The target is a CoA-binding protein from Actinomycetota, possibly a single domain of it. The site is a patch of helices and neighboring loops, and the binder is an antibody Fv with a heavy and a light chain.

Target sequence: MESLKDKNKTIALVGASNDPTKYGNKILLNLKSKGFNVVPINNKEEEIDGSPSYRSVTDIKDCPSIINFVVPPNIGIEITKDLVEKGYDNFWYQPGAESEEISNYLKEQGKNYIDDQCIMVVAK

Starting binder: VH: QVQLVQSGAEVKKPGASVKVSCKASGYDFTIYNINWVRQATGQGLEWMGWMLPLSGKTGYAQKFQGRVTMTRNTSISTAYMELSSLRSEDTAVYYCARLVMPLPGETSSGLDVWGQGTTVTVSS VL: QSVLTQPPSVSAAPGQKVTISCSGSSSLLGRNDVYWYQQLPGTAPKLLIYSNNKRPSGIPDRFSGSKSGTSATLGITGLQTGDEADYYCGTSDSSGTYYMVFGGGTKLTVL

Co-folded model of the target and the binder:
């Protein structure tokens, strides 16, 4: 994805976590170690790995170039619909966060999305 | 192919230390937790702890706290487990194993790739 | 004594079905997923089932898993002599300090 070429662009990580055994923690640490600007999105934490956490993508100032999802699909579909209605684009679903319901919705809405790749593998 | 290859068998005297190596190949070593598990002859499996290669962060089973150190060298994709103050009861096969990447919203589960094991014999 | 309880042994004839149970507390198995390992004689354990009922690539569908309440079950159908091994259940918990625990193991004999 061309968005990964500019490390100053914001990546919103929906489902970021302080729990070192969770996928959202591994993604956050991986991308930060590679120099990406990652904003954690979590509705219960004020701070994740020393970064301010936001309850929603809509609360961050910069428009993210990538919205990376690491939440279960039944949670992700509702967040996806809300963000699409608010004009967001460039959705990325980690392995296990994707569903046919989500991809069909995004196709119908003409949105850009990735649902078959892990961002930790692709991002350099 | 994804694999973990361990160092060879060791014979030690009580009071000594042993350091077992575990070389990973075929995947990104930095993104999967490495666990260490031991098994005395004719006995079950005993979890010793985990280590995250990206950060070097660890968590040890209480039984081994103070005697075990788990480290890594990411440049050669190798994990290490060092057990000090060896006793005859530490005679066992020591395994490294990779933790399955957790699904979104789940904790880490299951050890999907195991090393071949390293026999450590502690005798006077 | 193991936190996860398995029968010490089970046996069945080739072609038959066997089940292996794993039970634990509500605070452990009631809240956490179970995984199953096969250990053939002289070899490292091999993951058979993860997340209660999912099979890794390369594990045939005659191996199955389920969990209900505080009990989990590994099922093996179409038994083969090569299935003779030790079988371990395992789980982990991250509600406090993370730890992983295994059952005591079940020896399967194929007669």
């Amino acid at each position: 994805m061309e968005s990964l070429k500019d490390k100053n662009k914001t990546i919103a990580l929906v489902g970021a976590s302080n729990d070192p055994t969770k996928y959202g923690n591994k993604i956050l640490l991986n991308l930060k170690s590679k120099g990406f600007n990652v904003v954690p999105i979590n509705n219960k934490e004020e701070e994740i790995d020393g970064s301010p956490s936001y309850r929603s993508v809509t609360d961050i100032k910069d428009c993210p170039s990538i919205i990376n999802f690491v939440v279960p699909p039944n949670i992700g579909i509702e967040i996806t619909k809300d963000l699409v209605e608010k004009g967001y684009d460039n959705f990325w679903y980690q392995p296990g966060a994707e569903s046919e319901e989500i991809s069909n919705y995004l196709k119908e809405q003409g949105k850009n999305y990735i649902d078959d790749q892990c961002i930790m593998v692709v991002a350099k | 192919q994804v694999q973990l290859v361990q160092s060879g068998a060791e014979v030690k005297k009580p009071g000594a230390s042993v350091k077992v190596s575990c070389k990973a190949s075929g995947y990104d070593f930095t993104i999967y937790n490495i666990n260490w598990v031991r098994q005395a002859t004719g006995q079950g499996l005993e979890w010793m702890g985990w280590m995250l290669p990206l950060s070097g962060k660890t968590g040890y089973a209480q039984k081994f706290q103070g005697r075990v150190t788990m480290t890594r060298n990411t440049s050669i994709s190798t994990a290490y487990m060092e057990l000090s103050s060896l006793r005859s009861e530490d005679t066992a096969v020591y395994y490294c194993a990779r933790l399955v990447m957790p699904l979104p919203g789940e904790t880490s589960s299951g050890l999907d790739v195991w090393g071949q094991g390293t026999t450590v014999t502690v005798s006077s | 004594q193991s936190v996860l309880t398995q029968p010490p042994s089970v046996s069945a004839a080739p072609g038959q079905k066997v089940t292996i149970s794993c039970s634990g507390s509500s605070s452990l198995l009631g809240r956490n997923d179970v995984y199953w390992y096969q250990q053939l004689p002289g070899t490292a354990p091999k993951l058979l089932i993860y997340s209660n009922n999912k099979r890794p690539s390369g594990i045939p569908d005659r191996f199955s898993g389920s969990k209900s309440g505080t009990s989990a079950t590994l099922g093996i159908t179409g038994l083969q002599t090569g299935d003779e091994a030790d079988y371990y259940c395992g789980t982990s918990d991250s509600s406090g300090t993370y730890y992983m625990v295994f059952g005591g193991g079940t020896k399967l004999t194929v007669l």

Numbering runs sequentially along each chain rather than by an antibody scheme. Binder residues are marked heavy or light, and the rest belong to the target. The site includes Y23, K26, N30, S33 and M120 in helices, with loop stretches D19 to K22, V70 to P72 and P95 to A97. The structures and binding effects here, however plausible, are computed rather than measured.

Each variant is made from the template, the best design so far, which at first is the starting binder.

Suppose someone swaps in heavy G105->I / light Y98->D. Would that be an upgrade for binding?

Prediction: No, a large downgrade. In the template, heavy G105 in CDR-H3 grazes K22 and P72, and light Y98 in CDR-L3 rests on T21. The variant has no reliable placement on the target. Isoleucine may restrict a flexible loop, and aspartate gives up an aromatic surface, but their effects cannot be separated.

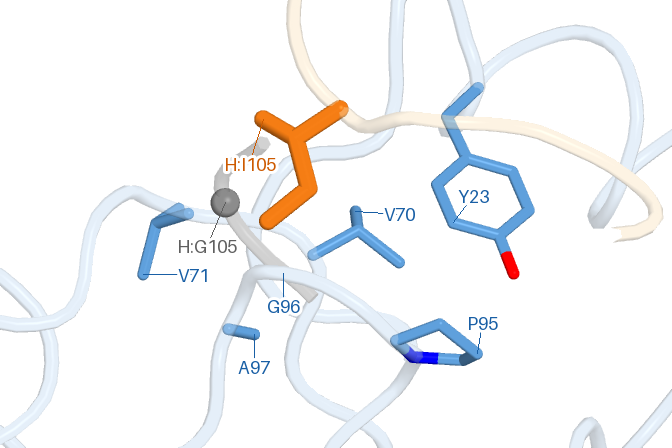
Heavy G105->I near target Y23, V70 and P95, with the old binder laid onto the new pose, the old side chain gray, the new one orange and target residues blue. Only one of the repeated predictions is pictured each time, with dashes for its possible hydrogen bonds; the description keeps to bonds found in a majority of the models.

Is heavy I31->V / heavy T107->Y likely to make the binder stickier toward the target?

Prediction: No, likely far less sticky. Heavy I31 in CDR-H1 lies against M120, while heavy T107 in CDR-H3 skims T21 and K22. Valine may weaken a hydrophobic contact, or tyrosine may crowd the target loop, though the new pose is too uncertain to tell.

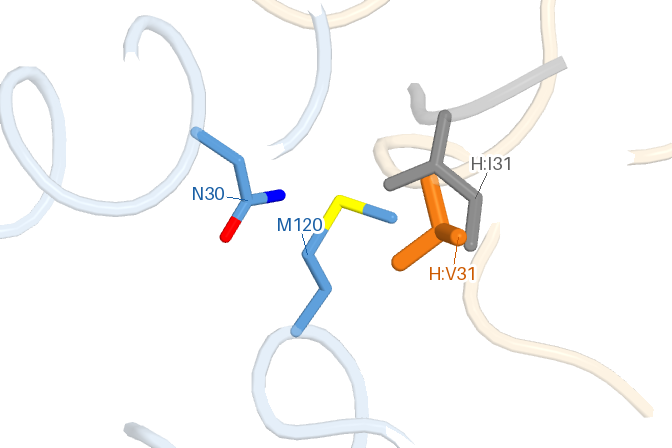
Heavy I31->V with target N30 and M120.

How would you rate heavy P104->L / heavy T107->I for affinity: positive, negative or null?

Prediction: Strongly negative, most likely. Heavy P104 in CDR-H3 nestles among Y23, V70, V71, P72, G96 and A97, whereas heavy T107 makes only glancing contact. No dependable pose emerges. Leucine is also hydrophobic, so proline's compact, rigid shape may be what matters, although the second substitution could contribute.

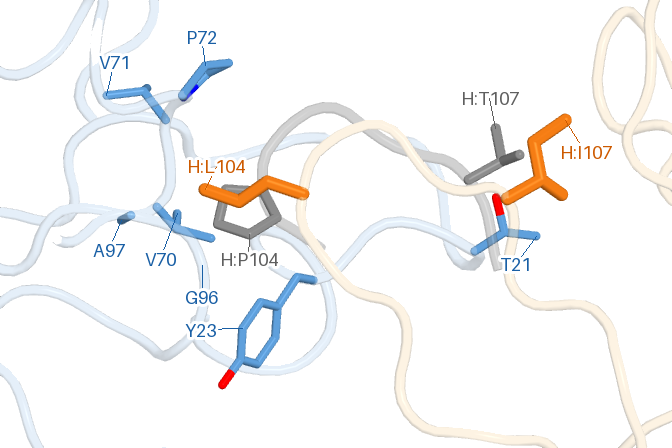
Heavy P104->L / heavy T107->I with target T21, Y23, V70, P72 and G96.

Could you say whether heavy L99->D / heavy S109->A tends to improve or spoil binding?

Prediction: It tends to improve it, and this variant becomes the template. Neither CDR-H3 position has a steady target contact beforehand. Now heavy D99 forms a salt bridge with K26, while heavy A109 still makes no lasting contact. Pairing an acid with the positive lysine is the plausible explanation, but neither substitution is tried alone.

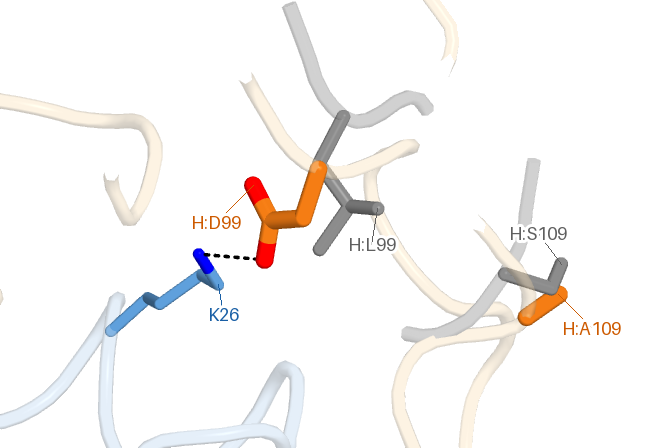
Heavy L99->D / heavy S109->A with target K26.

If we swap in heavy L54->Y / heavy P104->F, does the binder hold onto the target any differently?

Prediction: Yes, it loses much of its hold. Heavy L54 in CDR-H2 leans on N30 and S33, and heavy P104 sits among Y23 and the loops around V70 and G96. Either aromatic ring may be too bulky for its place, but the variant's contacts cannot be read with confidence.

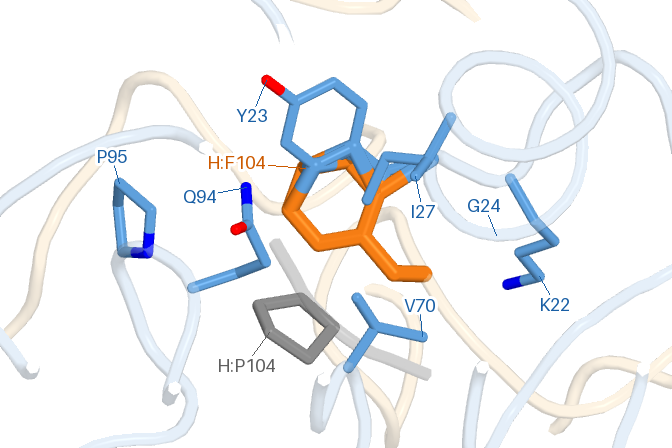
Heavy P104->F with target K22, Y23, V70 and P95.

Is heavy P102->Y / light Y98->H an upgrade?

Prediction: No, a steep downgrade. Heavy P102 in CDR-H3 presses against K22 and Y23, next to where light Y98 meets T21. The variant finds no convincing pose. Losing proline may loosen the loop, and histidine offers a smaller, more polar ring than tyrosine.

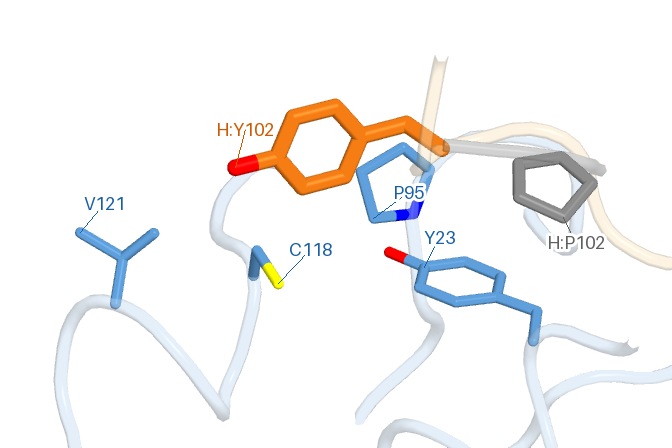
Heavy P102->Y near target Y23, P95 and V121, with the old binder laid onto the new pose.

Suppose someone swaps in heavy P104->L / heavy T107->Y. Would that be an upgrade for binding?

Prediction: No, a large downgrade. In the template, heavy P104 fits its largely nonpolar patch and heavy T107 brushes D19, T21 and K22. The new placement is uncertain. Every variant replacing this proline fares badly, which suggests it matters, though each carries a second substitution.

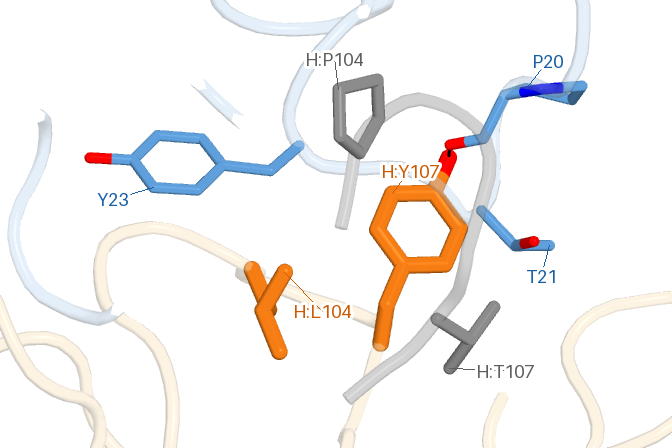
Heavy P104->L / heavy T107->Y near target P20, T21 and Y23, with the old binder laid onto the new pose.

Is heavy W50->F / heavy E106->P likely to make the binder stickier?

Prediction: No, likely much less sticky. Heavy W50 in CDR-H2 rests on P20, and heavy E106 in CDR-H3 just reaches T21 and K22. Phenylalanine offers less surface, and proline could distort the backbone of CDR-H3. Without a trustworthy pose, the cause stays open.

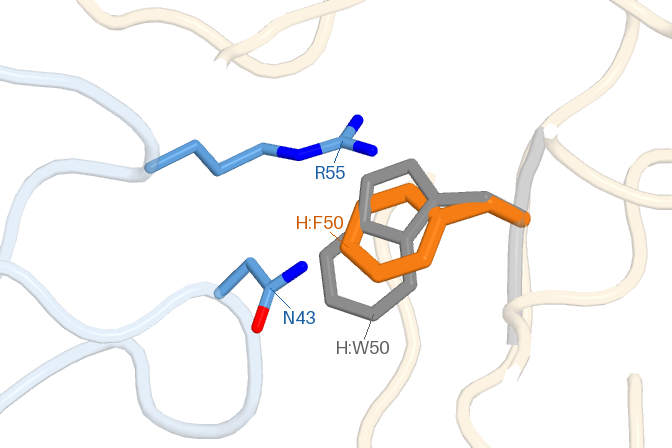
Heavy W50->F near target N43 and R55, with the old binder laid onto the new pose.

Would you rate heavy P102->A as positive, negative or null for affinity?

Prediction: Negative, most likely. Proline lies against both K22 and Y23, but alanine only grazes Y23. This lone substitution isolates the position, where the ring probably supplies both contact surface and loop stiffness.

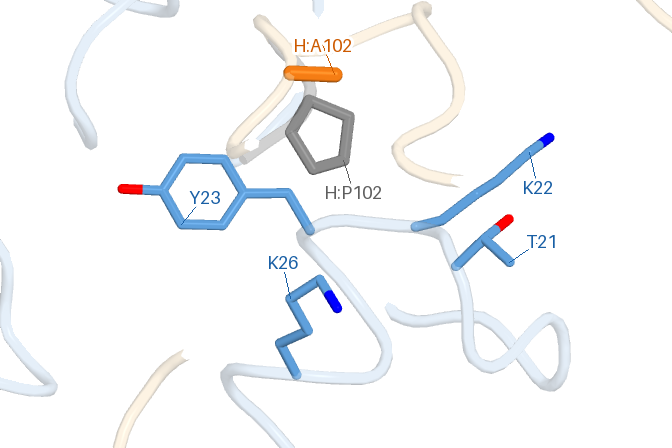
Heavy P102->A with target T21, K22, Y23 and K26.

Does heavy W50->P / heavy L52->D tend to improve or spoil binding?

Prediction: It tends to improve it, and both substitutions enter the template. Heavy P50 gives up the contact with P20. Also in CDR-H2, heavy L52 against L29 gives way to an aspartate lightly touching K26. Elsewhere, heavy I31 gains contact with V121, and heavy D99 loses its salt bridge to K26. A new negative charge near the lysine may help, but these mixed changes do not fully explain the gain.

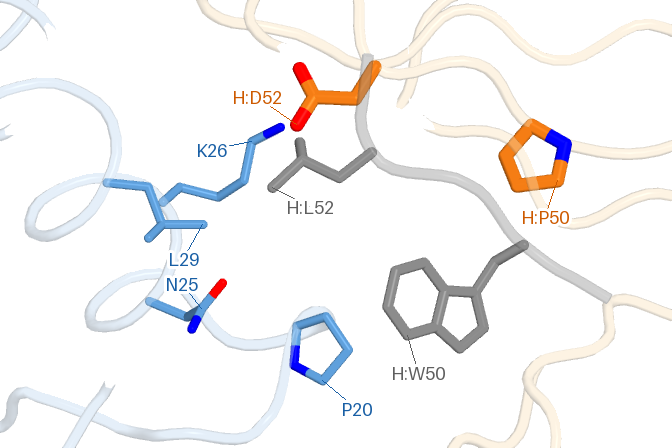
Heavy W50->P / heavy L52->D with target P20, N25, K26 and L29.

If we swap in heavy P50->W, does the binder hold on any differently?

Prediction: Not really; about the same as before, so the template keeps heavy P50. Tryptophan restores the contact with P20 without an evident benefit. That points to heavy L52->D as the source of the preceding gain.

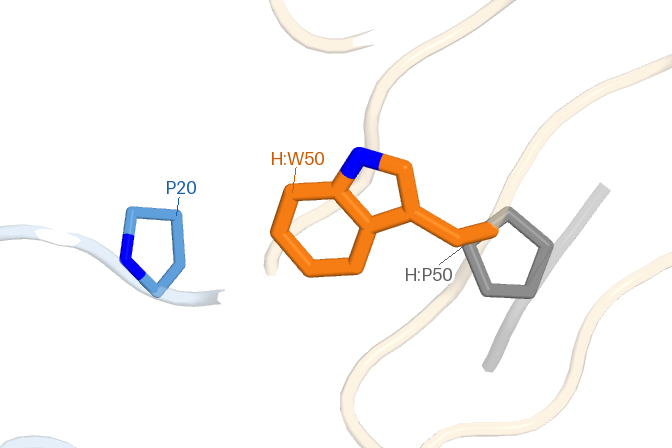
Heavy P50->W with target P20.

Is heavy P102->A / light D93->E an upgrade?

Prediction: No, a major downgrade. Alanine trades the proline's packing against K22 for a backbone-to-backbone hydrogen bond with Y23. Light position 93, in CDR-L3, has no steady target contact with either acid. The drop exceeds that for alanine alone, which could reflect the glutamate or the changed template.

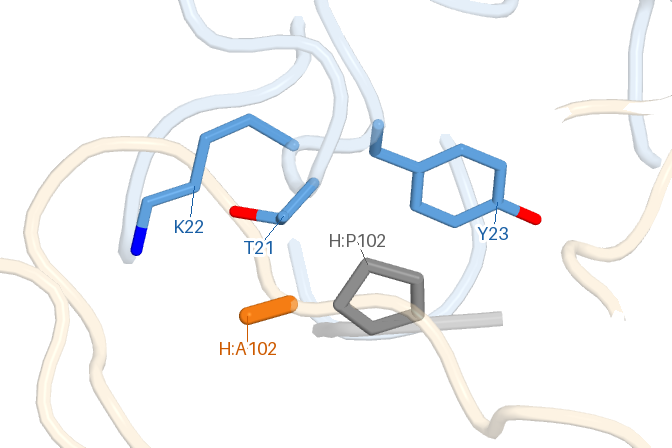
Heavy P102->A with target T21, K22 and Y23.

Suppose someone swaps in heavy D28->E / heavy P102->F. Would binding benefit?

Prediction: No, it is a large downgrade. Heavy D28 in CDR-H1 has no lasting target contact, while heavy P102 meets K22. The variant cannot be placed reliably. Losing proline is the likelier cause, since variants with either small or aromatic replacements there fare poorly.

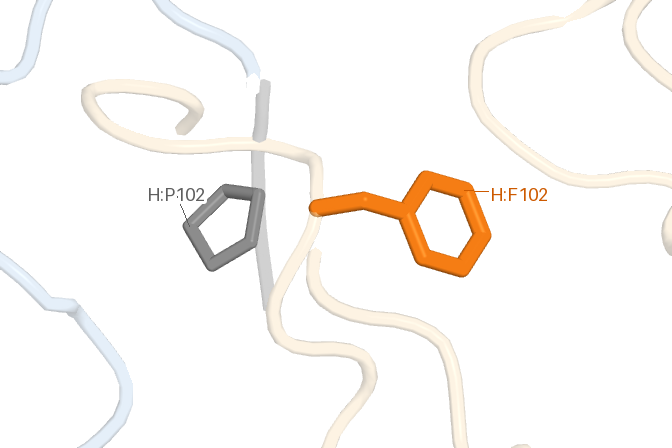
Heavy P102->F, with the old binder laid onto the new pose and no target residue close enough to draw.

Is heavy V100->M likely to make the binder stickier toward the target?

Prediction: Yes, likely stickier, and it becomes the template. Neither side chain at this CDR-H3 position touches the target steadily, so contacts do not explain the result. The longer methionine might support the loop from within.

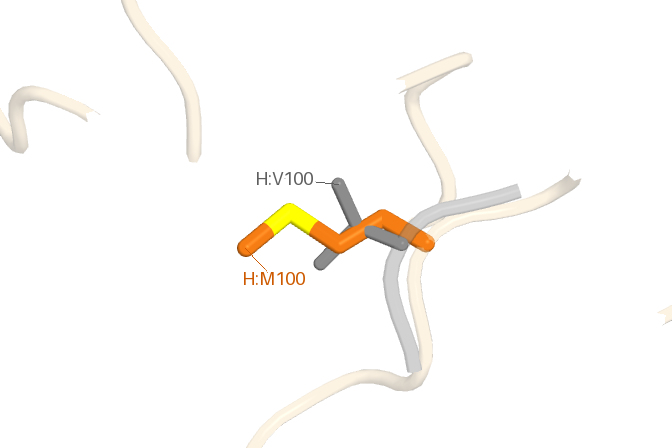
Heavy V100->M, with no target residue close enough to draw.

The best design overall carries heavy W50->P / heavy L52->D / heavy L99->D / heavy V100->M / heavy S109->A. It is predicted to bind far better than the starting binder, with moderate confidence in the modelled interface.

Final binder: VH: QVQLVQSGAEVKKPGASVKVSCKASGYDFTIYNINWVRQATGQGLEWMGPMDPLSGKTGYAQKFQGRVTMTRNTSISTAYMELSSLRSEDTAVYYCARDMMPLPGETSAGLDVWGQGTTVTVSS VL: QSVLTQPPSVSAAPGQKVTISCSGSSSLLGRNDVYWYQQLPGTAPKLLIYSNNKRPSGIPDRFSGSKSGTSATLGITGLQTGDEADYYCGTSDSSGTYYMVFGGGTKLTVL

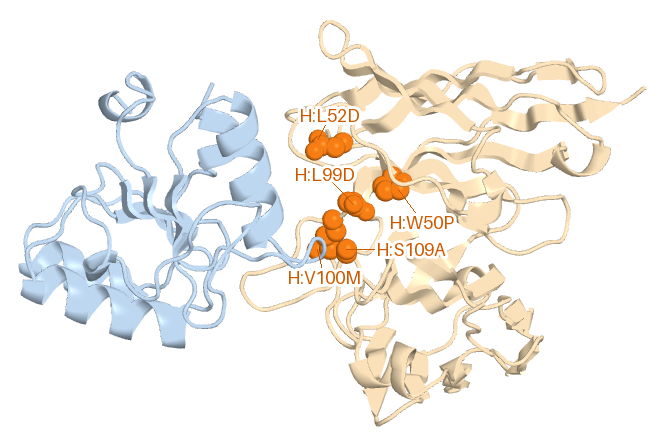
The whole final complex, with the target pale blue, the binder pale orange and side chains that differ from the start as orange spheres.

The predictions favor a compact, nonpolar CDR-H3 surface: heavy M101 against Y23, K26 and M120, heavy P102 against K22 and Y23, and heavy P104 among Y23, V70 to P72, G96 and A97. They also favor an acidic partner for K26, which in the final model forms a salt bridge with heavy D52 and a hydrogen bond with heavy N33. Methionine is preferred to valine at heavy position 100, while heavy position 50 accepts proline or tryptophan.

Around this center, aliphatic heavy I31 covers M120, and heavy L54 covers N30, S33 and K34. Heavy T107 meets K22, light Y98 rests on T21, and light S94 hydrogen-bonds to D19 while touching P20, though none of these is tested alone. Above all, the predictions argue against replacing heavy P102 and, on the evidence of paired substitutions, against adding bulk at heavy positions 104, 105 and 107.